# Substitutions in a nanobody against a DUF3788 protein

Target, a DUF3788 domain-containing protein: MTTEYQRMMDGTHAPDEQEIADFIGKPANDAWTKLRQFLKENYDIVPEMIFDKKHGWDIRYRKSGKTLVTLTPEKGAVRVLIVLGKEESEKALSMRNELSTKMYELIKNTKQLHDGRWLWIRLFHTKDAEDIEKLLPIKRKPKKTKT

Starting nanobody: QVQLVESGGGLVQAGDSLRLSCAASGRGFSDYTMGWFRQALGKEREFVAVITPGFGIAYYTDSVKGRFTISRDNAKNTVYLQMNSLKPEDTAVYYCARTSRPRVRNVTDISNYGYWGQGTQVTVSS

Predicted structure:
């Protein structure tokens, strides 16, 4: 059974934070909020709003020419793109006991291409964000919180 | 009363970098979208970059994407624009602005911005 995922496709109207959360809807918008909080707390990166005519609005975390993660609001879900380089993939595959079985199998079964291993992950609930939070440090060391 | 004061403008050569700052006074800085607009001689004031409150999302006009970075420091009531790889067409008066209300739609629409700084001149020579 094929499920079509609606995306924010009006390139003439950049959505704000509330519009994004409303479009995603409960319970997935809790996963969105959890992941956005994790990113703010652990990385000094302000994401940018990017429109793609084919895929809609994306929220991209990119710094110094390197993309950490890209988030795509969908109705009922958050789609997460993480692209792992070869060395990053080796580190991720060594994390069998730290990642969910679902995430480990996704990584294992995703082909390593010339331009990376492209992991497309959908979050539906807050628990789904936990694997993302464990993978991101492989790509970029988290900052230390100062008080 | 909201006051916005820009600094950091100047004369530079193409390819150089500049960092603009905007100090805001008044209550509730962290609740508002802040941003930068620019006006070149003989042209309308145009959107450059804005940053939403909370977790924060940056929005950029196409001509500056990849070269300019907006950020904010809520503890200092300050918004910044890091401008790298400057081009002669970036020459303009740059204005700091804040939205009239905390929750606005169309954050890149200049009509939503009710508070403005005096502007700071950026001139990029070839």
């Amino acid at each position: 059974m094929t499920t079509e995922y609606q995306r924010m496709m009006d390139g003439t109207h950049a959505p704000d934070e509330q519009e994004i959360a409303d479009f995603i809807g409960k319970p997935a918008n809790d996963a969105w909020t959890k992941l956005r909080q994790f990113l703010k707390e652990n990385y000094d990166i302000v994401p940018e709003m990017i429109f793609d005519k084919k895929h809609g609005w994306d929220i991209r975390y990119r710094k110094s020419g390197k993309t950490l993660v890209t988030l795509t609001p969908e109705k009922g879900a958050v789609r997460v793109l993480i692209v792992l380089g070869k060395e990053e993939s080796e580190k991720a595959l060594s994390m069998r006991n730290e990642l969910s079985t679902k995430m480990y199998e996704l990584i294992k079964n995703t082909k390593q291409l010339h331009d990376g291993r492209w992991l497309w992950i959908r979050l539906f609930h807050t628990k789904d964000a936990e694997d993302i939070e464990k993978l991101l440090p492989i790509k970029r060391k988290p900052k230390k919180t100062k008080t | 009363q909201v006051q916005l004061v820009e600094s950091g403008g100047g004369l530079v050569q193409a390819g150089d970098s500049l960092r603009l700052s905007c100090a805001a006074s008044g209550r509730g800085f962290s609740d508002y979208t802040m941003g930068w607009f620019r006006q070149a001689l003989g042209k309308e004031r145009e959107f450059v970059a804005v940053i939403t409150p909370g977790f924060g999302i940056a929005y950029y006009t196409d001509s500056v994407k990849g070269r300019f970075t907006i950020s904010r420091d809520n503890a200092k009531n300050t918004v910044y624009l890091q401008m790298n790889s400057l081009k002669p067409e970036d020459t303009a008066v740059y204005y700091c602005a804040r939205t009239s209300r905390p929750r606005v739609r169309n954050v890149t629409d200049i009509s939503n911005y009710g508070y403005w700084g005096q502007g700071t001149q950026v001139t990029v020579s070839s």

The site comprised a target loop (T12 to D16), helical residues including E17, R36 and K40, and a stretch running from V46 into a strand at E48 and M49. The nanobody approached it with CDR2 and CDR3.

All structures and binding effects here were computed, and none was measured. Numbering is sequential along each chain rather than by an antibody scheme. Each step modified the parent, the best design up to that point.

## G54F

The modeled complex suggested that G54F tightened binding. This CDR2 glycine had only grazed the target's K40. With phenylalanine, the backbone hydrogen-bonded to target E17 and K40, and binder T52 and F55 also engaged E17, although a bond to target R36 was lost. The gain probably reflected a repositioned loop more than the ring itself. G54F was kept.

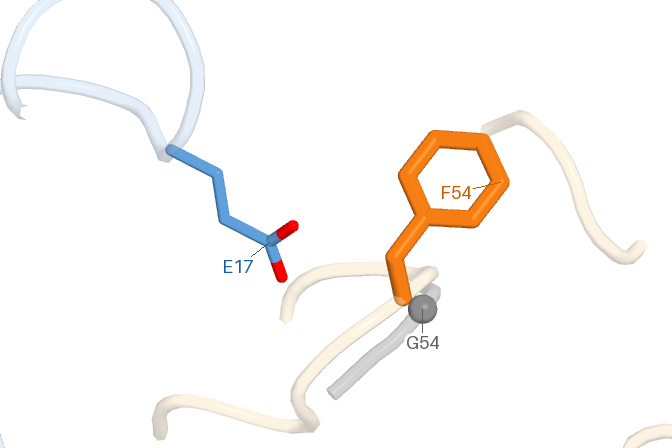
G54F beside target E17, with the old side chain gray, the new one orange and target residues blue. In every panel, a dashed line is a polar contact in that particular model; the discussion ignores those that don't recur across predictions.

## T52K

With T52K, the complex was predicted to be much less stable. The CDR2 threonine had packed against and hydrogen-bonded to target E17. Lysine might seem a natural partner for glutamate, but the variant could not be placed reliably, perhaps because the space suited a short side chain. The parent stayed.

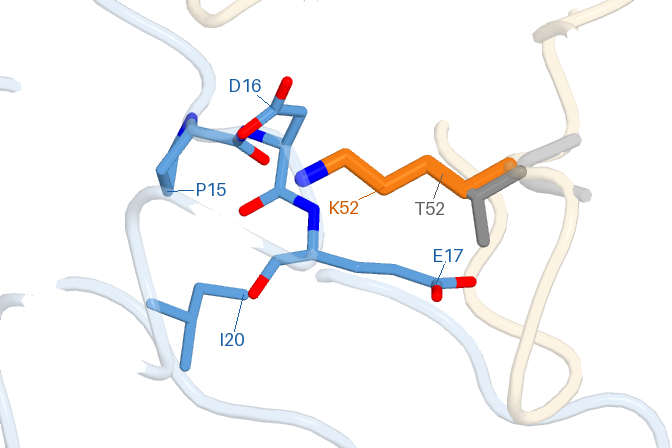
T52K laid onto the parent's pose, near target P15, D16, E17 and I20.

## A58Q + Y59G

A58Q + Y59G greatly weakened predicted binding and left the binding mode uncertain. In CDR2, A58 had paired backbone to backbone with target P47 and M49, while Y59 lay against A14 and M49 and hydrogen-bonded to the P15 backbone. Glycine removed that ring and may have loosened the pairing, but glutamine could also have contributed. Both were dropped.

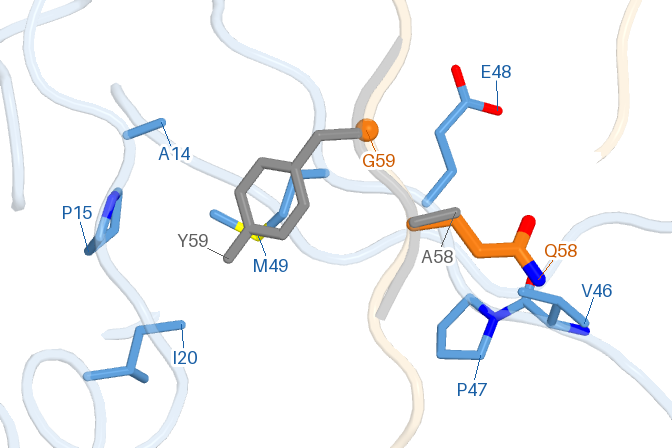
A58Q + Y59G laid onto the parent's pose, with target A14, P15, I20 and V46 to M49.

## F54Y + A58P + R105W + N106T

Predicted binding deteriorated sharply with F54Y + A58P + R105W + N106T, and no dependable pose emerged. The parent's F54 had bonded to target E17 and K40, and CDR3 residues R105 and N106 to the target's T12 to A14 loop. Proline lacks an amide hydrogen, so A58P plausibly disrupted backbone pairing, though it was not tested alone. The set was discarded.

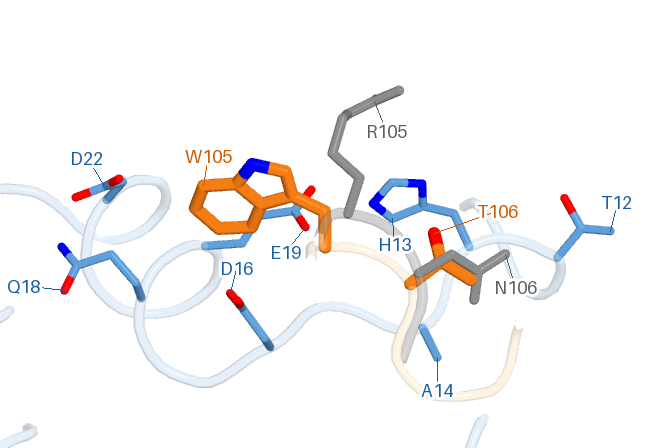
R105W and N106T laid onto the parent's pose, near target T12 to A14, D16, Q18, E19 and D22.

## P53G + F55P

Next came P53G + F55P, which enhanced modeled binding. Binder position 53 only brushed target E17, before and after. Proline 55 gave up phenylalanine's E17 contacts but packed against target R36 and K40 and bonded to K40 through its backbone. Binder F54 traded its hydrogen bonds for packing on K40, and G56 regained its bond to R36. Moving the proline may have reshaped the CDR2 turn favorably. Both were carried forward.

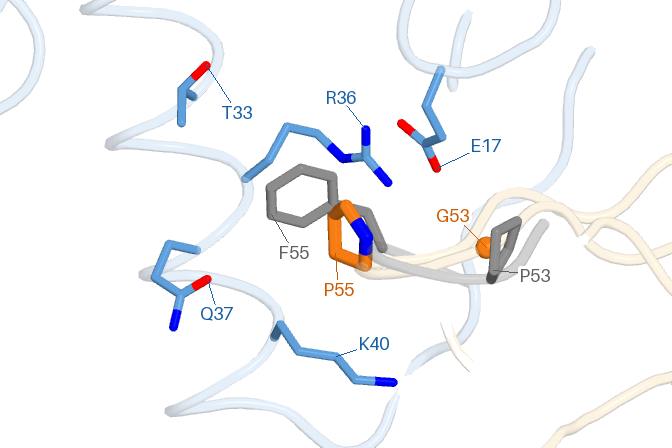
P53G + F55P with target E17, T33, R36, Q37 and K40.

## T108V

The model suggested that T108V made little difference to binding. Threonine and valine are similar in shape, and both rested against target A14, so this CDR3 hydroxyl appeared dispensable. The parent stayed.

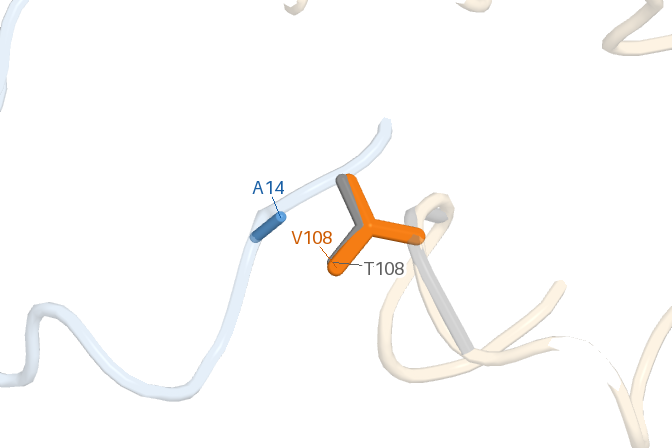
T108V beside target A14.

## I51M + P55T + G56R + R105N

Given I51M + P55T + G56R + R105N, the complex was expected to be far less stable. Methionine preserved packing on target V46, but threonine 55 lost the target's K40. Arginine 56 lacked glycine's backbone bonds to target E17 and R36, asparagine 105 lost the bond to H13, and binder T52 let go of E17. A bulky residue at 56 may have distorted the turn. None was kept.

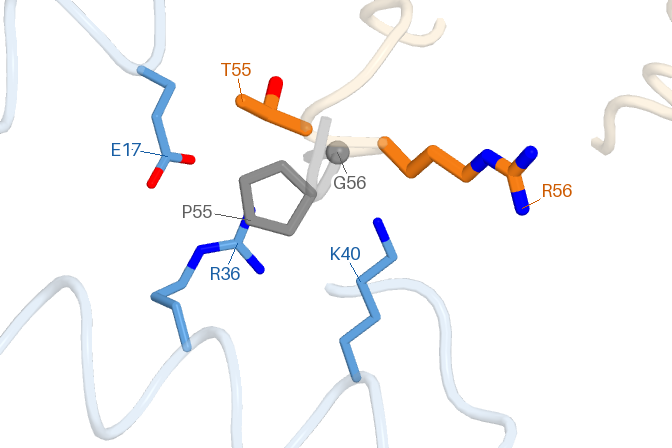
P55T and G56R with target E17, R36 and K40.

## P55L + Y113F

P55L + Y113F markedly weakened computed binding. Leucine engaged target E17 and R36 instead of R36 and K40, while binder F54 also left K40 and G56 lost both backbone bonds. CDR3 position 113 made no lasting target contact with either ring, so any effect there was presumably indirect. The pair was set aside.

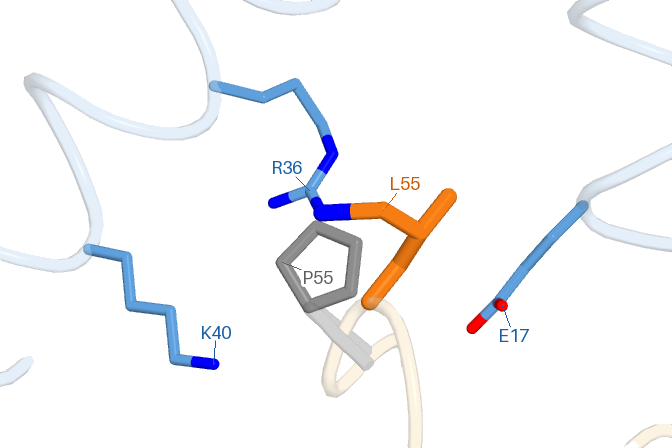
P55L with target E17, R36 and K40.

## F54G + T108V

Predicted binding held roughly steady with F54G + T108V. Binder positions 54 and 55 both stopped packing on target K40, while valine kept the A14 contact. The ring at 54 thus seemed unnecessary in this version of the loop. The parent was retained.

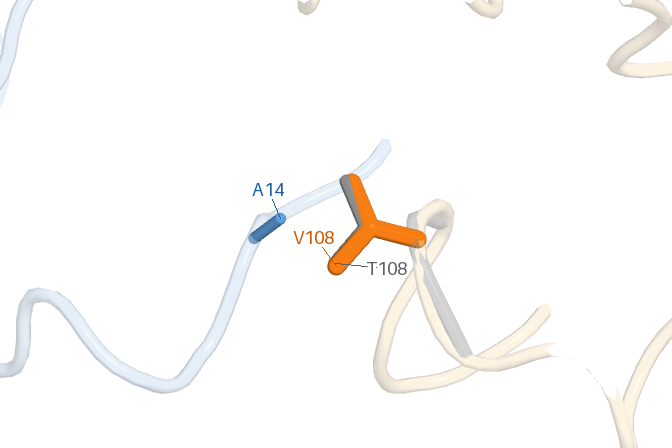
T108V against target A14.

## F54G + P55L + P102T + T108V

The combination F54G + P55L + P102T + T108V enhanced predicted binding. Glycine 54 gave up packing on target K40, but leucine 55 lay along R36, Q37 and K40, with backbone bonds to E17 and K40. Binder G56 lost its R36 bond. In CDR3, position 102 still only skimmed target D16, and 108 stayed on A14.

Since F54G + T108V had been neutral, the gain seemed to require P55L, P102T or both. Leucine, earlier part of a large predicted loss, may have settled better beside glycine than beside phenylalanine. All four were carried forward.

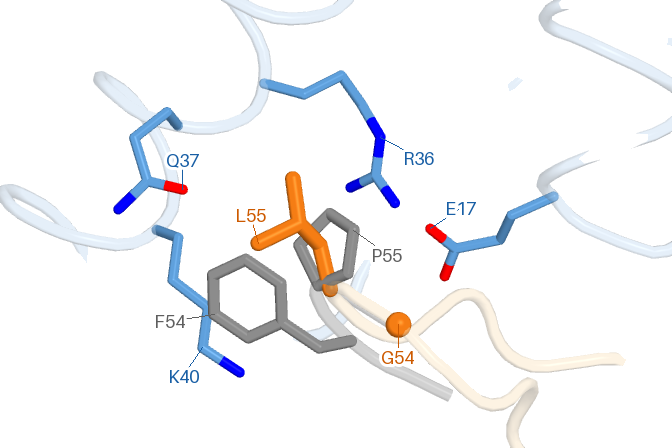
F54G and P55L with target E17, R36, Q37 and K40.

## I51Y + G56H + Y59M + V108L

The modeled complex suggested that I51Y + G56H + Y59M + V108L loosened binding greatly. Positions 51 and 108 still met target V46 and A14, but methionine 59 lost P15 and W57. Histidine 56 lost glycine's bond to target E17, as did binder T52 and L55. As with G56R, a distorted turn was plausible but unproven. The parent stayed.

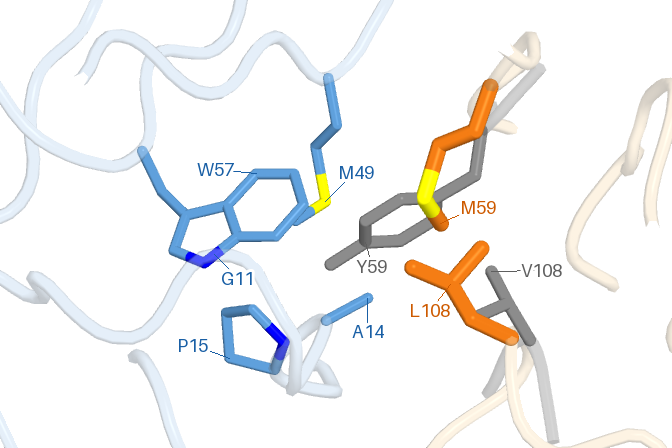
Y59M and V108L with target G11, A14, P15, M49 and W57.

## V108L

With V108L alone, the complex was predicted to be about as stable as before. Leucine packed against target A14 just as valine had, suggesting some tolerance for size. Valine was retained.

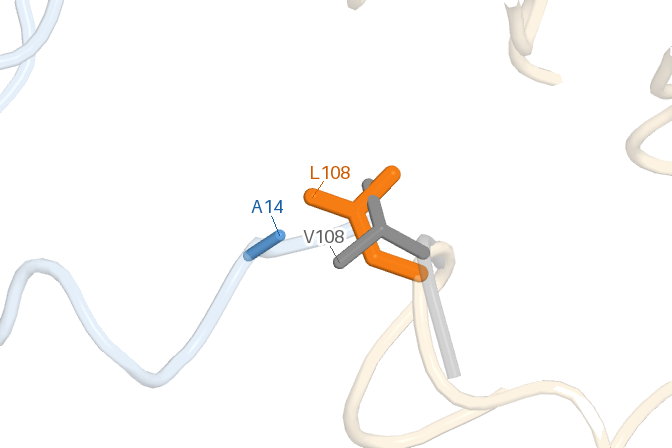
V108L beside target A14.

## Y59M

Y59M left computed binding essentially unchanged. Methionine covered target A14 and W57 but lost M49 and the hydrogen bond to P15, and binder I51 slipped off V46. Hydrophobic packing apparently sufficed. This step and the previous one pointed to I51Y or G56H in the earlier four-substitution loss. Tyrosine stayed.

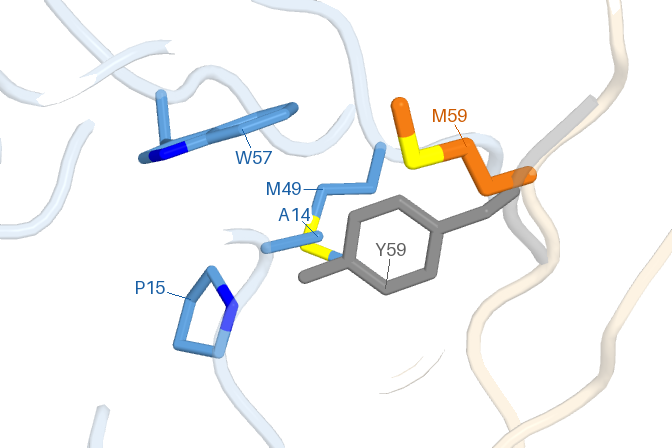
Y59M with target A14, P15, M49 and W57.

## R103L + V104P + R105K + N106S

Modeled binding fell steeply with R103L + V104P + R105K + N106S. This CDR3 stretch lost its packing on target Q18 and its hydrogen bonds to T12, H13, A14 and D16. CDR2 also lost bonds to target E17 and K40. Proline may have disturbed the backbone, but no single cause was isolated. The set was dropped.

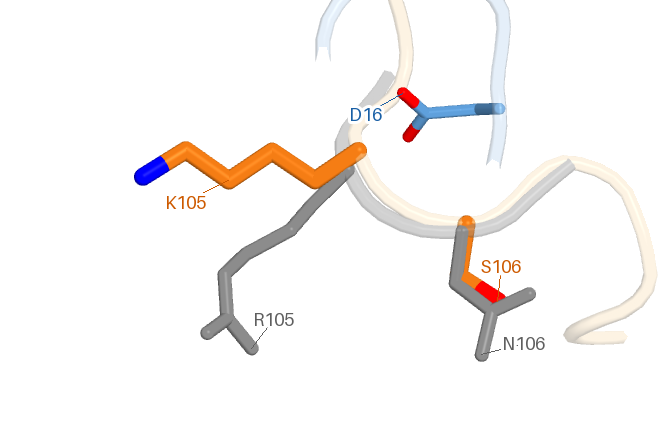
R105K and N106S near target D16, with the parent laid onto the variant's pose.

## L55F

Here L55F left predicted binding about the same. Phenylalanine kept the packing on target R36, Q37 and K40 and added T33, perhaps offsetting the lost backbone bonds to E17 and K40. Leucine remained.

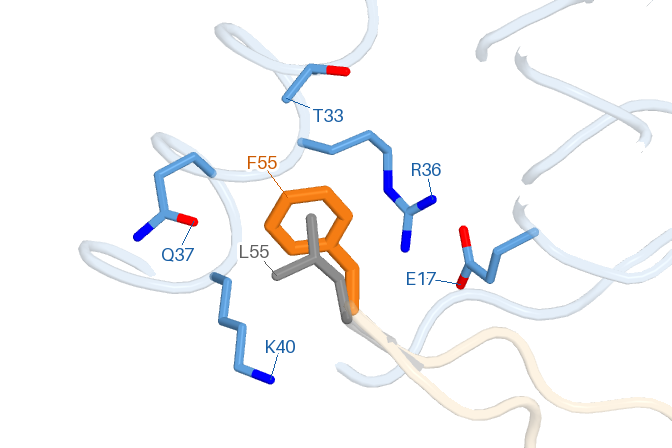
L55F with target E17, T33, R36, Q37 and K40.

## The final design and what the target wants

The best design carried P53G + F55L + P102T + T108V, with position 54 back at glycine. It had a confidently modeled interface and was predicted to bind far better than the start.

Final nanobody: QVQLVESGGGLVQAGDSLRLSCAASGRGFSDYTMGWFRQALGKEREFVAVITGGLGIAYYTDSVKGRFTISRDNAKNTVYLQMNSLKPEDTAVYYCARTSRTRVRNVVDISNYGYWGQGTQVTVSS

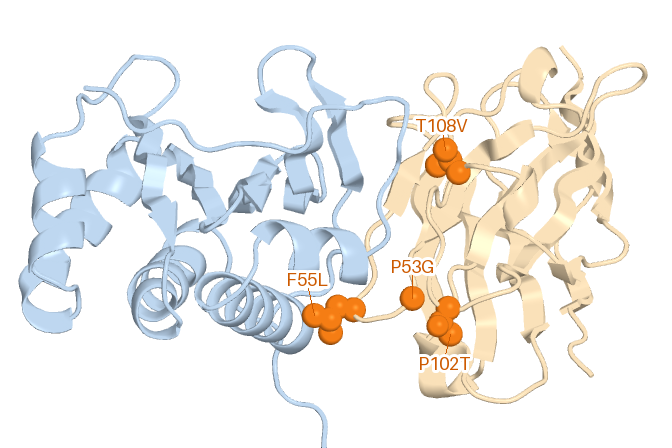
The final complex, with the target pale blue, the binder pale orange and side chains that differ from the start as orange spheres.

The predictions favored a compact CDR2 turn around target E17, with a short, polar threonine at binder position 52 and glycine at 56. Position 55 suited leucine or phenylalanine against the target's R36 to K40 helix, whose long side chains offer nonpolar surface, though the fit seemed to depend on its neighbors. Binder A58 supplied backbone pairing with target P47 and M49, and position 59 accepted tyrosine or methionine over A14 and W57.

In CDR3, the predictions favored preserving residues 103 to 107 along the target's T12 to Q18 stretch, while threonine, valine and leucine all served at 108. They argued most directly against lysine at 52. Bulk at 56, replacing A58, glycine at 59 and changes to residues 103 to 106 also looked risky, although these were tested only in combination.